# Editing an antibody Fv against glycine cleavage system H protein

Target, the bacterial glycine cleavage system H protein: MAKELLVPDNLLYTREHEWVLLLQNGNARVGITDYAQHELGDIVHVEMPEVEKRLEKGDTAAEIESVKSVASVYAPVTGTVVACNESLDPADVNGNPYDKGWLFEMSCDTTDGLLNPTEYRGIIS

Starting Fv: VH: QVQLQETGGGLVQPGGSMKISCVTSGFTFSKYSMSWVRQSPGKGLEWVAEIYEYLVPGTTYYAPSVKGRFTVSRDDSQNMVYLQMNNLRAEDTGIYYCAQFNKKKKAFEYWGQGTTVTVSS VL: DIVLTQTPLTLPVSPGQRATISCRASQSLLLLTTNVLNWYQQKPGQPPKLLVHAASNLASGVPARFSGSGSGTDFTLTIHPVEPEDFATYYCQQSRDLPYTFGGGTKLEIK

Folding the sequences together gives this model.
């Protein structure tokens, strides 16, 4: 175990390795976890959702392409996409997944079913 | 219609060198990773090498059995992938397939017909 | 390297019957949410043909009589009912980790 994977205490998570930050306005900011970026390897492209698109929880919202694979990013909540990270450098998904590496924001009807940090640490151990 | 066609196989002596080629059509070649997979009667199917697409130019990977002896390359302007094989050994004998690796499916989706390489005295 | 062990090596069946082929991996093939285990069919003189990807997803044009299942380290390809054109060799293959590896094959033979 040469590198510890971060699971910030201020976020919610999905079993599909998305993180959720509840913003002050009630919207959700979404990205992939440190665990997920580590498993995928170097990220080379991100396909963002369309702004104003309605998504149900579990719908494919984005796709992440690494050097070796493509993975889906699933909507962690039901809502409408309100913004995407227009300045995203794919390498920030690897190096700064919880800050600069955020992917999109969406309205948030409920956080039912999201995991707290302790529950998520239990999934990736 | 996706098509892959290997050429350049034949007989070569141990320690010799050979270059095989694969011409492709029917897809946007530069967007796809390409692999070489070989098959022998005794060992079955063995992944040999992979060369990645335009977003990661120059990125290659090799099976341990060929690393240092084989070089995979591509020419996106010609829709070609190549395998340079040096210091060949008897165990390199087999049918060499060119295959398109689909990163979304994580599988070898399209295969050529293969070209036979025989390493024998 | 991830070792894939297929059983049986040969499987005699009659047309109309069920064929079940097993693939066991030396370590888990789960990558995030996907079990990266594929199945290929190969007939003599032909290249392999993709049948199943991600353990259970049929490739385009593959008949519904083929199905894949399993997770983690244990996977199964089922053919029901077996048709005359299904007599071939079947290979499992993992793309979880480099080097990608194949199982040793299972030859489906007419009984």
């Amino acid at each position: 175990m040469a590198k510890e994977l971060l699971v910030p205490d201020n976020l919610l998570y999905t079993r599909e390795h998305e993180w959720v930050l509840l913003l002050q306005n009630g919207n959700a900011r979404v990205g992939i976890t440190d665990y997920a970026q580590h498993e995928l390897g170097d990220i080379v492209h991100v396909e963002m959702p369309e702004v104003e698109k309605r998504l149900e929880k579990g719908d494919t919202a984005a796709e992440i392409e690494s050097v070796k694979s493509v993975a889906s990013v699933y909507a962690p909540v039901t809502g409408t996409v309100v913004a995407c990270n227009e300045s995203l450098d794919p390498a920030d998904v690897n190096g700064n997944p919880y800050d600069k590496g955020w992917l999109f924001e969406m309205s948030c009807d409920t956080t039912d079913g999201l995991l707290n940090p302790t529950e998520y640490r239990g999934i990736i151990s | 219609q996706v098509q892959l066609q290997e050429t350049g196989g034949g007989l070569v002596q141990p320690g010799g060198s050979m270059k095989i080629s694969c011409v492709t059509s029917g897809f946007t070649f530069s967007k796809y990773s390409m692999s070489w997979v070989r098959q022998s009667p005794g060992k079955g199917l063995e992944w040999v090498a992979e060369i990645y697409e335009y977003l990661v130019p120059g990125t290659t990977y090799y099976a341990p059995s060929v690393k240092g002896r084989f070089t995979v390359s591509r020419d996106d302007s010609q829709n070609m992938v190549y395998l340079q094989m040096n210091n060949l050994r008897a165990e390199d004998t087999g049918i060499y397939y060119c295959a398109q690796f689909n990163k979304k499916k994580k599988a070898f989706e399209y295969w050529g017909q293969g070209t036979t390489v025989t390493v024998s005295s | 390297d991830i070792v894939l062990t297929q059983t049986p090596l040969t499987l005699p069946v009659s047309p109309g019957q069920r064929a079940t082929i097993s693939c066991r991996a030396s370590q888990s093939l789960l990558l995030l949410t996907t079990n990266v285990l594929n199945w290929y069919q190969q007939k003599p003189g032909q290249p392999p043909k993709l049948l199943v990807h991600a353990a259970s997803n049929l490739a385009s044009g593959v008949p519904a009589r083929f199905s894949g299942s399993g997770s983690g380290t244990d996977f199964t390809l089922t053919i029901h009912p077996v048709e005359p054109e299904d007599f071939a060799t079947y290979y499992c293959q993992q793309s979880r980790d480099l080097p990608y590896t194949f199982g040793g094959g299972t030859k489906l033979e007419i009984k």

The site centred on the target's Glu63 to Tyr74 stretch, where acidic Glu63 and Glu65 lead into a loop bearing Val67 and Lys68. Nearby lay Val44, Glu16, His17 and a helix carrying Glu39 and Leu40.

Binder residues are marked VH or VL, and unmarked residues belong to the target. Numbering is sequential along each chain. All structures and binding changes described here are a computational model's predictions, not experimental observations. Each trial was built on and compared with the reference, the best design up to that point.

## Trial 1: VL Leu31Phe

VL Leu31, in CDR-L1, touched Glu39. With phenylalanine there, the design ranked higher and became the reference. The ring kept Glu39 and also reached Leu40 and Ser69, probably spanning the gap between helix and loop better than leucine.

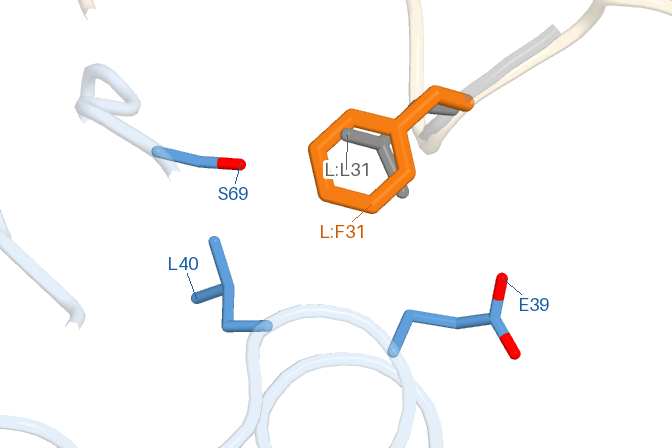
VL Leu31Phe, with the old side chain gray, the new one orange, and target Glu39, Leu40 and Ser69 blue. Only one of the repeated predictions is pictured each time, with dashes for its possible hydrogen bonds; the text goes by what most predictions agree on, which may be fewer bonds.

## Trial 2: VH Lys103Ile

VH Lys103, in CDR-H3, formed a salt bridge with Glu65, hydrogen-bonded to the backbone of Ser66 and Val67, and lay against Lys68 and Ser69. Isoleucine ranked lower and was dropped. It touched Lys68 and Val70 but made none of the polar bonds, suggesting that nonpolar contact could not replace the charged amine.

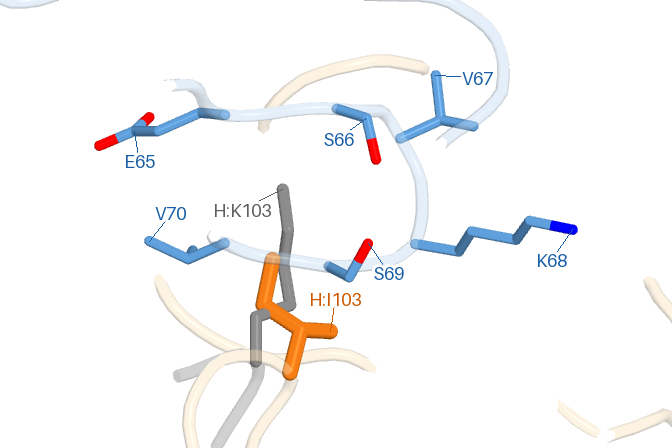
VH Lys103Ile beside target Glu65 through Val70.

## Trial 3: VH Tyr52Glu, Val56Leu, Lys103Gln; VL Leu32Ala

In CDR-H2, VH Tyr52 touched Val67 and Lys68, and VH Val56 touched Val67. VH Lys103 paired with Glu65, while VL Leu32 nestled among His17, Ala36, Glu39 and Leu40. The variant ranked far worse and was discarded. It could not be placed reliably on the target, so no new contacts explain the result. Giving up a salt bridge and hydrophobic bulk together is a plausible cause.

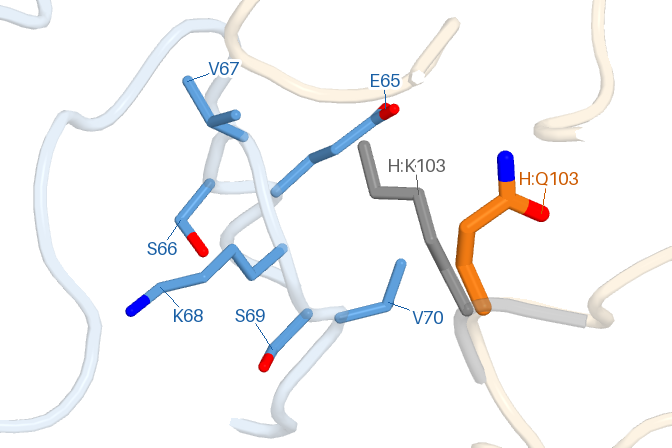
VH Lys103Gln, laid onto the reference's pose, with target Glu65 through Val70.

## Trial 4: VL Thr33Tyr

VL Thr33, in CDR-L1, rested against Glu16. Tyrosine ranked about the same, so threonine stayed. The new residue kept Glu16, reached Tyr74 and hydrogen-bonded to the Ser72 backbone. The contacts do not explain why these additions brought no gain.

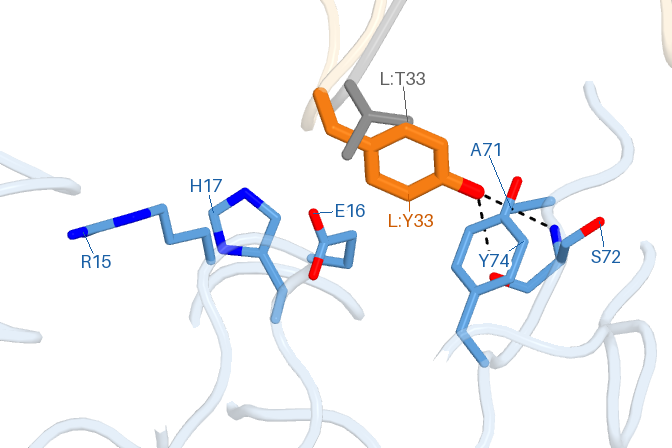
VL Thr33Tyr near target Glu16, Ser72 and Tyr74.

## Trial 5: VH Tyr52Arg, Lys103Leu, Lys104Arg, Lys106Tyr

VH Tyr52 lay against Val67 and Lys68. In CDR-H3, VH Lys103 paired with Glu65, VH Lys104 paired with Glu63, and VH Lys106 hydrogen-bonded to Ser69. The combination was predicted to impair binding greatly, and the reference stood.

VH Arg52 took over the bonds to Glu65 and Ser66, VH Arg104 kept the Glu63 bridge, and VH Tyr106 met Ser69 and the Val70 backbone. VH Leu103 touched only Val70, and VL Arg96 came near the similarly charged Lys68. Supplying the Glu65 bridge from elsewhere apparently did not suffice, though no single edit can be blamed.

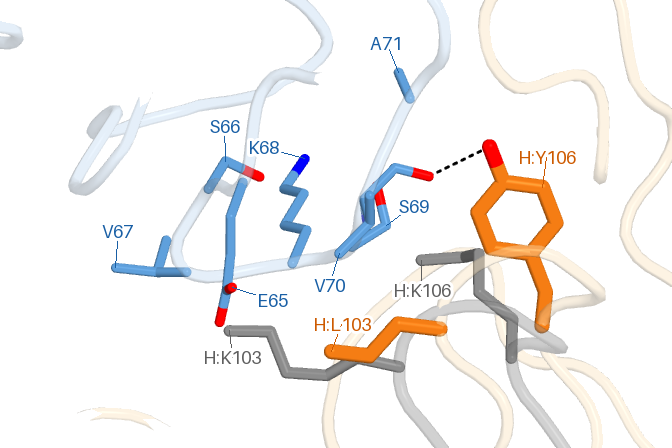
VH Lys103Leu and Lys106Tyr along target Glu65 through Ala71.

## Trial 6: VH Tyr52Leu, Glu53His, Gly58Asp; VL Phe31Leu

VH Tyr52 touched Val67 and Lys68, VH Glu53 sat near Glu65, and VH Gly58 had no lasting contact. VL Phe31 spanned Glu39, Leu40 and Ser69. This set ranked far lower and was not kept.

VH His53 hydrogen-bonded to Glu65, but VH Leu52 only grazed Val67, and VH Asp58 found no partner. VL Leu31 touched Glu39 and Lys68, missing Leu40 and Ser69. Lost aromatic contact may have outweighed the new bond, consistent with trial 1.

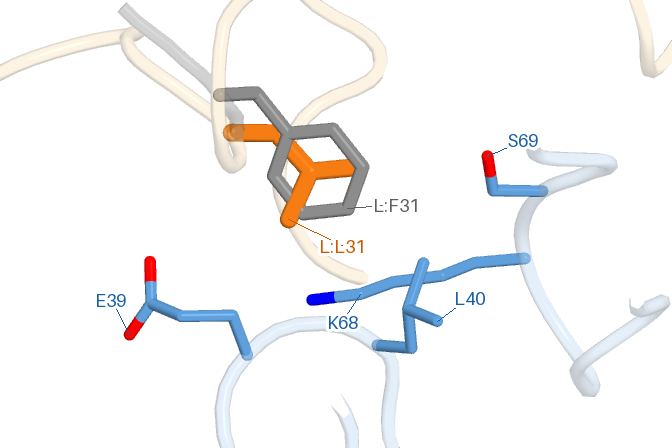
VL Phe31Leu with target Glu39, Leu40, Lys68 and Ser69.

## Trial 7: VH Glu53Asn

VH Glu53, in CDR-H2, held its negative charge close to that of Glu65. Asparagine was predicted to improve binding and entered the reference. It hydrogen-bonded to Glu65, and VH Leu55 also settled against that residue. The likely benefit was exchanging a repulsive carboxylate for a neutral hydrogen-bond donor.

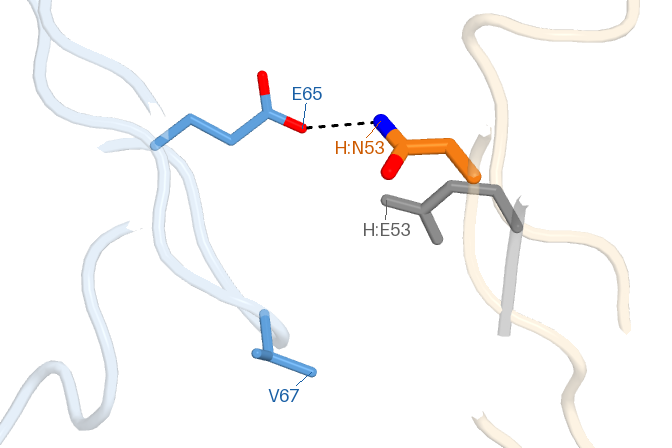
VH Glu53Asn near target Glu65 and Val67.

## Trial 8: VH Val56Phe

VH Val56 contacted only Val67. The phenylalanine variant ranked worse, leaving the reference unchanged. The ring reached Val44, Ser66 and Val67, but VH Tyr52 and VH Lys103 both lost touch with Lys68, and VH Lys103 lost its bond to the Val67 backbone. In these surroundings, the added bulk may have unsettled its neighbours.

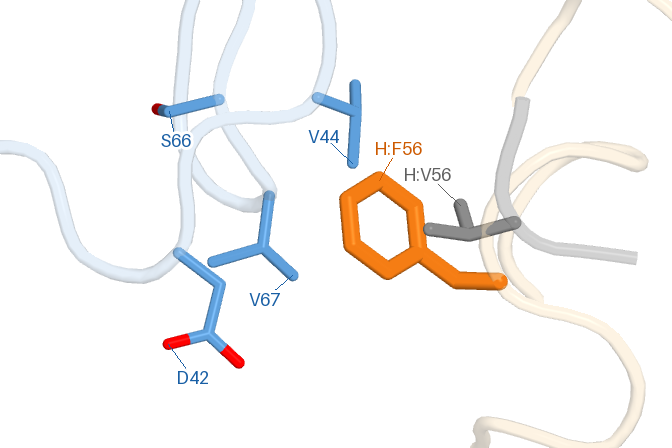
VH Val56Phe with target Asp42, Val44, Ser66 and Val67.

## Trial 9: VH Asn53Asp, Lys104Phe; VL Arg96Asp, Leu98Val

VH Asn53 bonded to Glu65, and VH Lys104 paired with Glu63 while touching Val70. In CDR-L3, VL Arg96 formed a salt bridge with Glu39, and VL Leu98 touched Lys68. Together the edits ranked far lower and were dropped.

VH Asp53 put a negative charge back beside Glu65, VH Phe104 retained only Val70, and neither new VL residue held a contact. The charge changes probably suited this acidic surface poorly, although their separate costs are unknown.

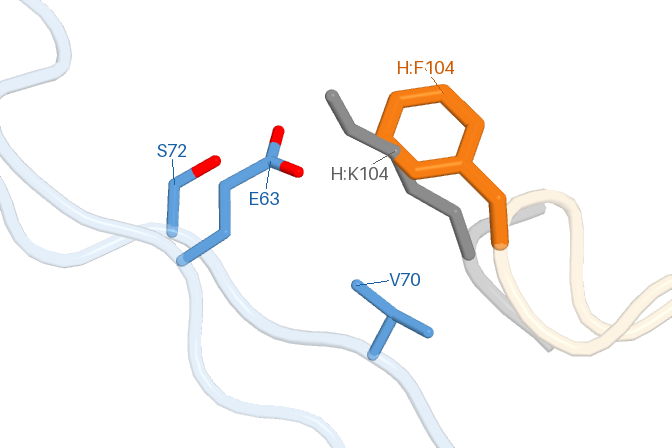
VH Lys104Phe beside target Glu63, Val70 and Ser72.

## Trial 10: VH Lys103Glu

VH Lys103 bridged to Glu65 and bonded to the backbone of Ser66, Val67 and Val70. Reversing its charge was predicted to impair binding severely, so lysine stayed. Glutamate touched only Val70. A carboxylate cannot donate hydrogen bonds as the amine did, and Glu65 presumably repelled it.

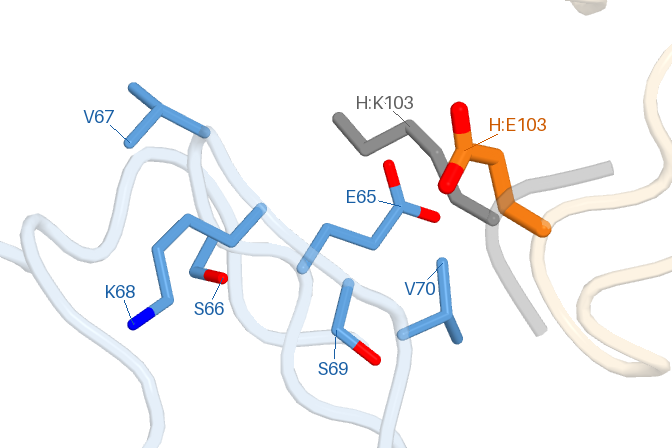
VH Lys103Glu with target Glu65 through Val70.

## Trial 11: VH Lys103Gly

This edit removed the side chain that linked VH Lys103 to Glu65 and the adjoining loop. The design ranked far worse and was set aside. Only the main-chain hydrogen bond with Val70 survived. Since glycine adds neither bulk nor charge, the result suggests that the lysine side chain itself was valuable, though extra flexibility may also have hurt.

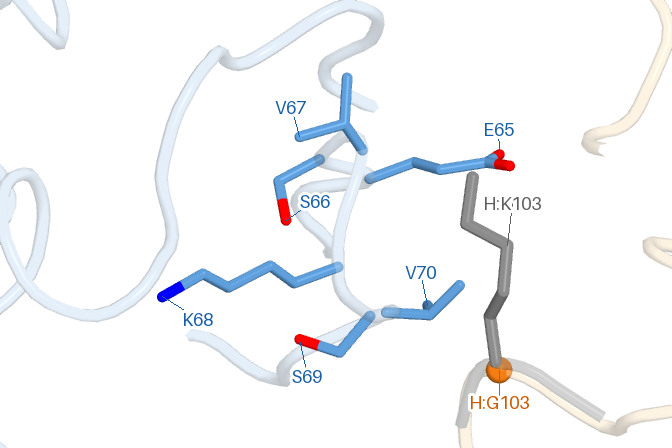
VH Lys103Gly opposite target Glu65 through Val70.

## Trial 12: VH Tyr52Phe

VH Tyr52 leaned on Val67 and Lys68. Removing its hydroxyl left the ranking essentially unchanged, and the reference kept tyrosine. Phenylalanine made the same contacts, so the hydroxyl probably contributed little.

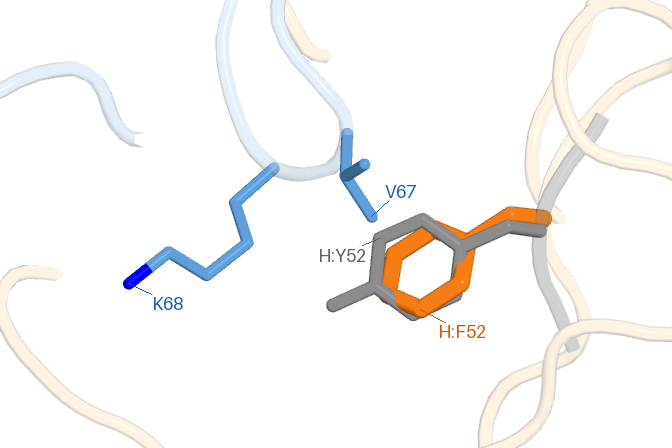
VH Tyr52Phe against target Val67 and Lys68.

## Trial 13: VH Ser33Asp, Tyr52Leu, Val56Phe; VL Thr33Ile

VH Ser33, in CDR-H1, had no stable contact. VH Tyr52 touched Val67 and Lys68, VH Val56 touched Val67, and VL Thr33 touched Glu16. The variant ranked higher, and all four edits passed into the reference.

VH Leu52 kept Val67, VH Phe56 covered Val44 and Glu65 through Val67, and VL Ile33 touched both Glu16 and Tyr74. VH Asp33 sat near Glu65, a seemingly unfavorable pairing. VH Val56Phe had ranked worse alone, so its effect may depend on context, perhaps on room left by the smaller VH Leu52. The other edits could also have simply outweighed its cost.

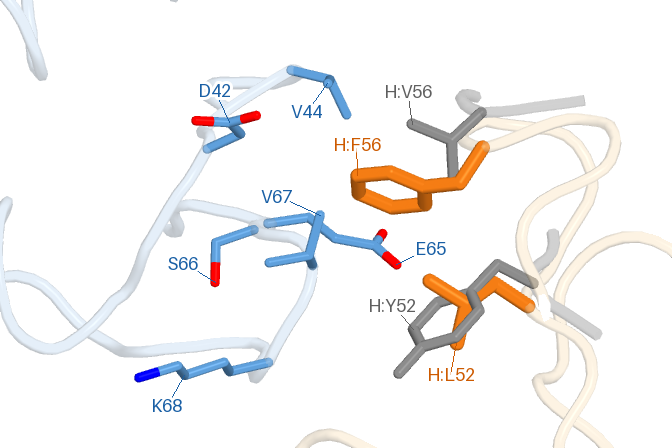
VH Val56Phe and Tyr52Leu with target Val44 and Glu65 through Lys68.

## Trial 14: VL Ile33Val

VL Ile33 contacted Glu16 and Tyr74. Valine ranked about level, and isoleucine was retained. The shorter side chain kept only Glu16, and VH Asp33 no longer lay close to Glu65. Together with trial 4, this suggests that reaching Tyr74 mattered little.

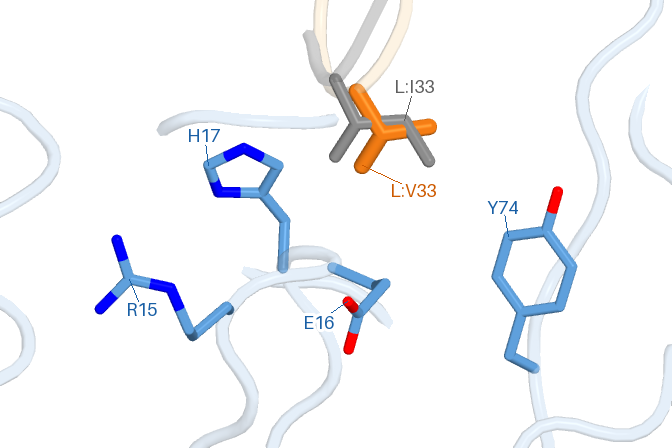
VL Ile33Val near target Arg15, Glu16, His17 and Tyr74.

## Trial 15: VL Phe31Val

VL Phe31 now touched Glu39, Leu40, Lys68 and Ser69. With valine the design ranked far lower, so the ring stayed. Valine merely brushed Glu39, while VH Leu52 lost Val67 and VL Ile33 lost Tyr74. It was probably too short to link helix and loop, loosening the fit elsewhere too.

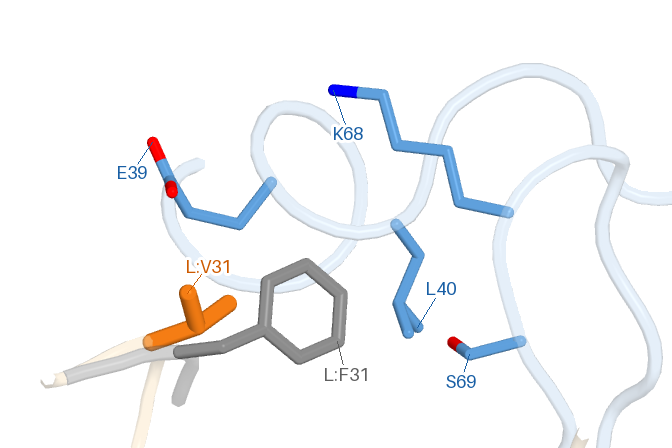
VL Phe31Val with target Glu39, Leu40, Lys68 and Ser69.

## Trial 16: VL Phe31Leu

Here leucine alone replaced VL Phe31, which lay between Glu39 and Leu40 on one side and Lys68 and Ser69 on the other. The edit was predicted to impair binding and was not adopted. Leucine held only Glu39, and VL Arg96 came near the positive Lys68. The setback was smaller than with valine, consistent with a preference for greater reach.

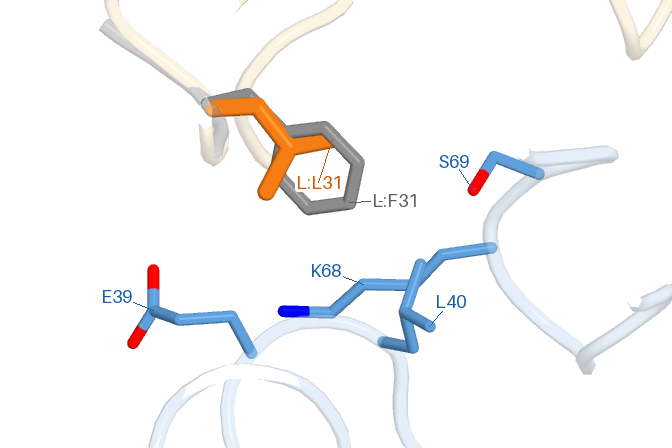
VL Phe31Leu among target Glu39, Leu40, Lys68 and Ser69.

## The final design

The best design came from trial 13. It carried VH Ser33Asp, Tyr52Leu, Glu53Asn and Val56Phe, together with VL Leu31Phe and Thr33Ile. It ranked far higher than the start, and its interface was predicted with confidence.

Final Fv: VH: QVQLQETGGGLVQPGGSMKISCVTSGFTFSKYDMSWVRQSPGKGLEWVAEILNYLFPGTTYYAPSVKGRFTVSRDDSQNMVYLQMNNLRAEDTGIYYCAQFNKKKKAFEYWGQGTTVTVSS VL: DIVLTQTPLTLPVSPGQRATISCRASQSLLFLITNVLNWYQQKPGQPPKLLVHAASNLASGVPARFSGSGSGTDFTLTIHPVEPEDFATYYCQQSRDLPYTFGGGTKLEIK

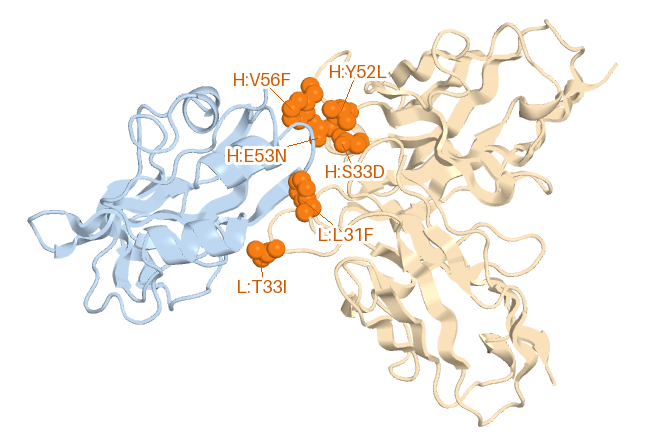
The whole final complex, with the target pale blue, the binder pale orange, and side chains that differ from the start as orange spheres.

## What this target wants from a binder

The predictions favored lysine at VH 103, pairing with Glu65 and bonding to the neighbouring backbone. They also favored a neutral hydrogen-bond donor, asparagine, at VH 53 and an aromatic ring, phenylalanine, at VL 31 between the helix and the loop. Single edits supported each of these choices.

The best design also kept salt bridges from VH Lys104 to Glu63 and from VL Arg96 to Glu39, with hydrophobic VL Leu32 against the helix, but these positions were changed only in groups. VH 52 and VH 56 covered Val67 with hydrophobic side chains and are best evaluated together. VL 33 tolerated varied side chains.

The predictions argued against an acid at VH 53, any tested replacement for VH Lys103, and smaller aliphatic residues at VL 31. Bulk added merely to reach more of the target did not by itself raise the ranking at VL 33 or VH 56.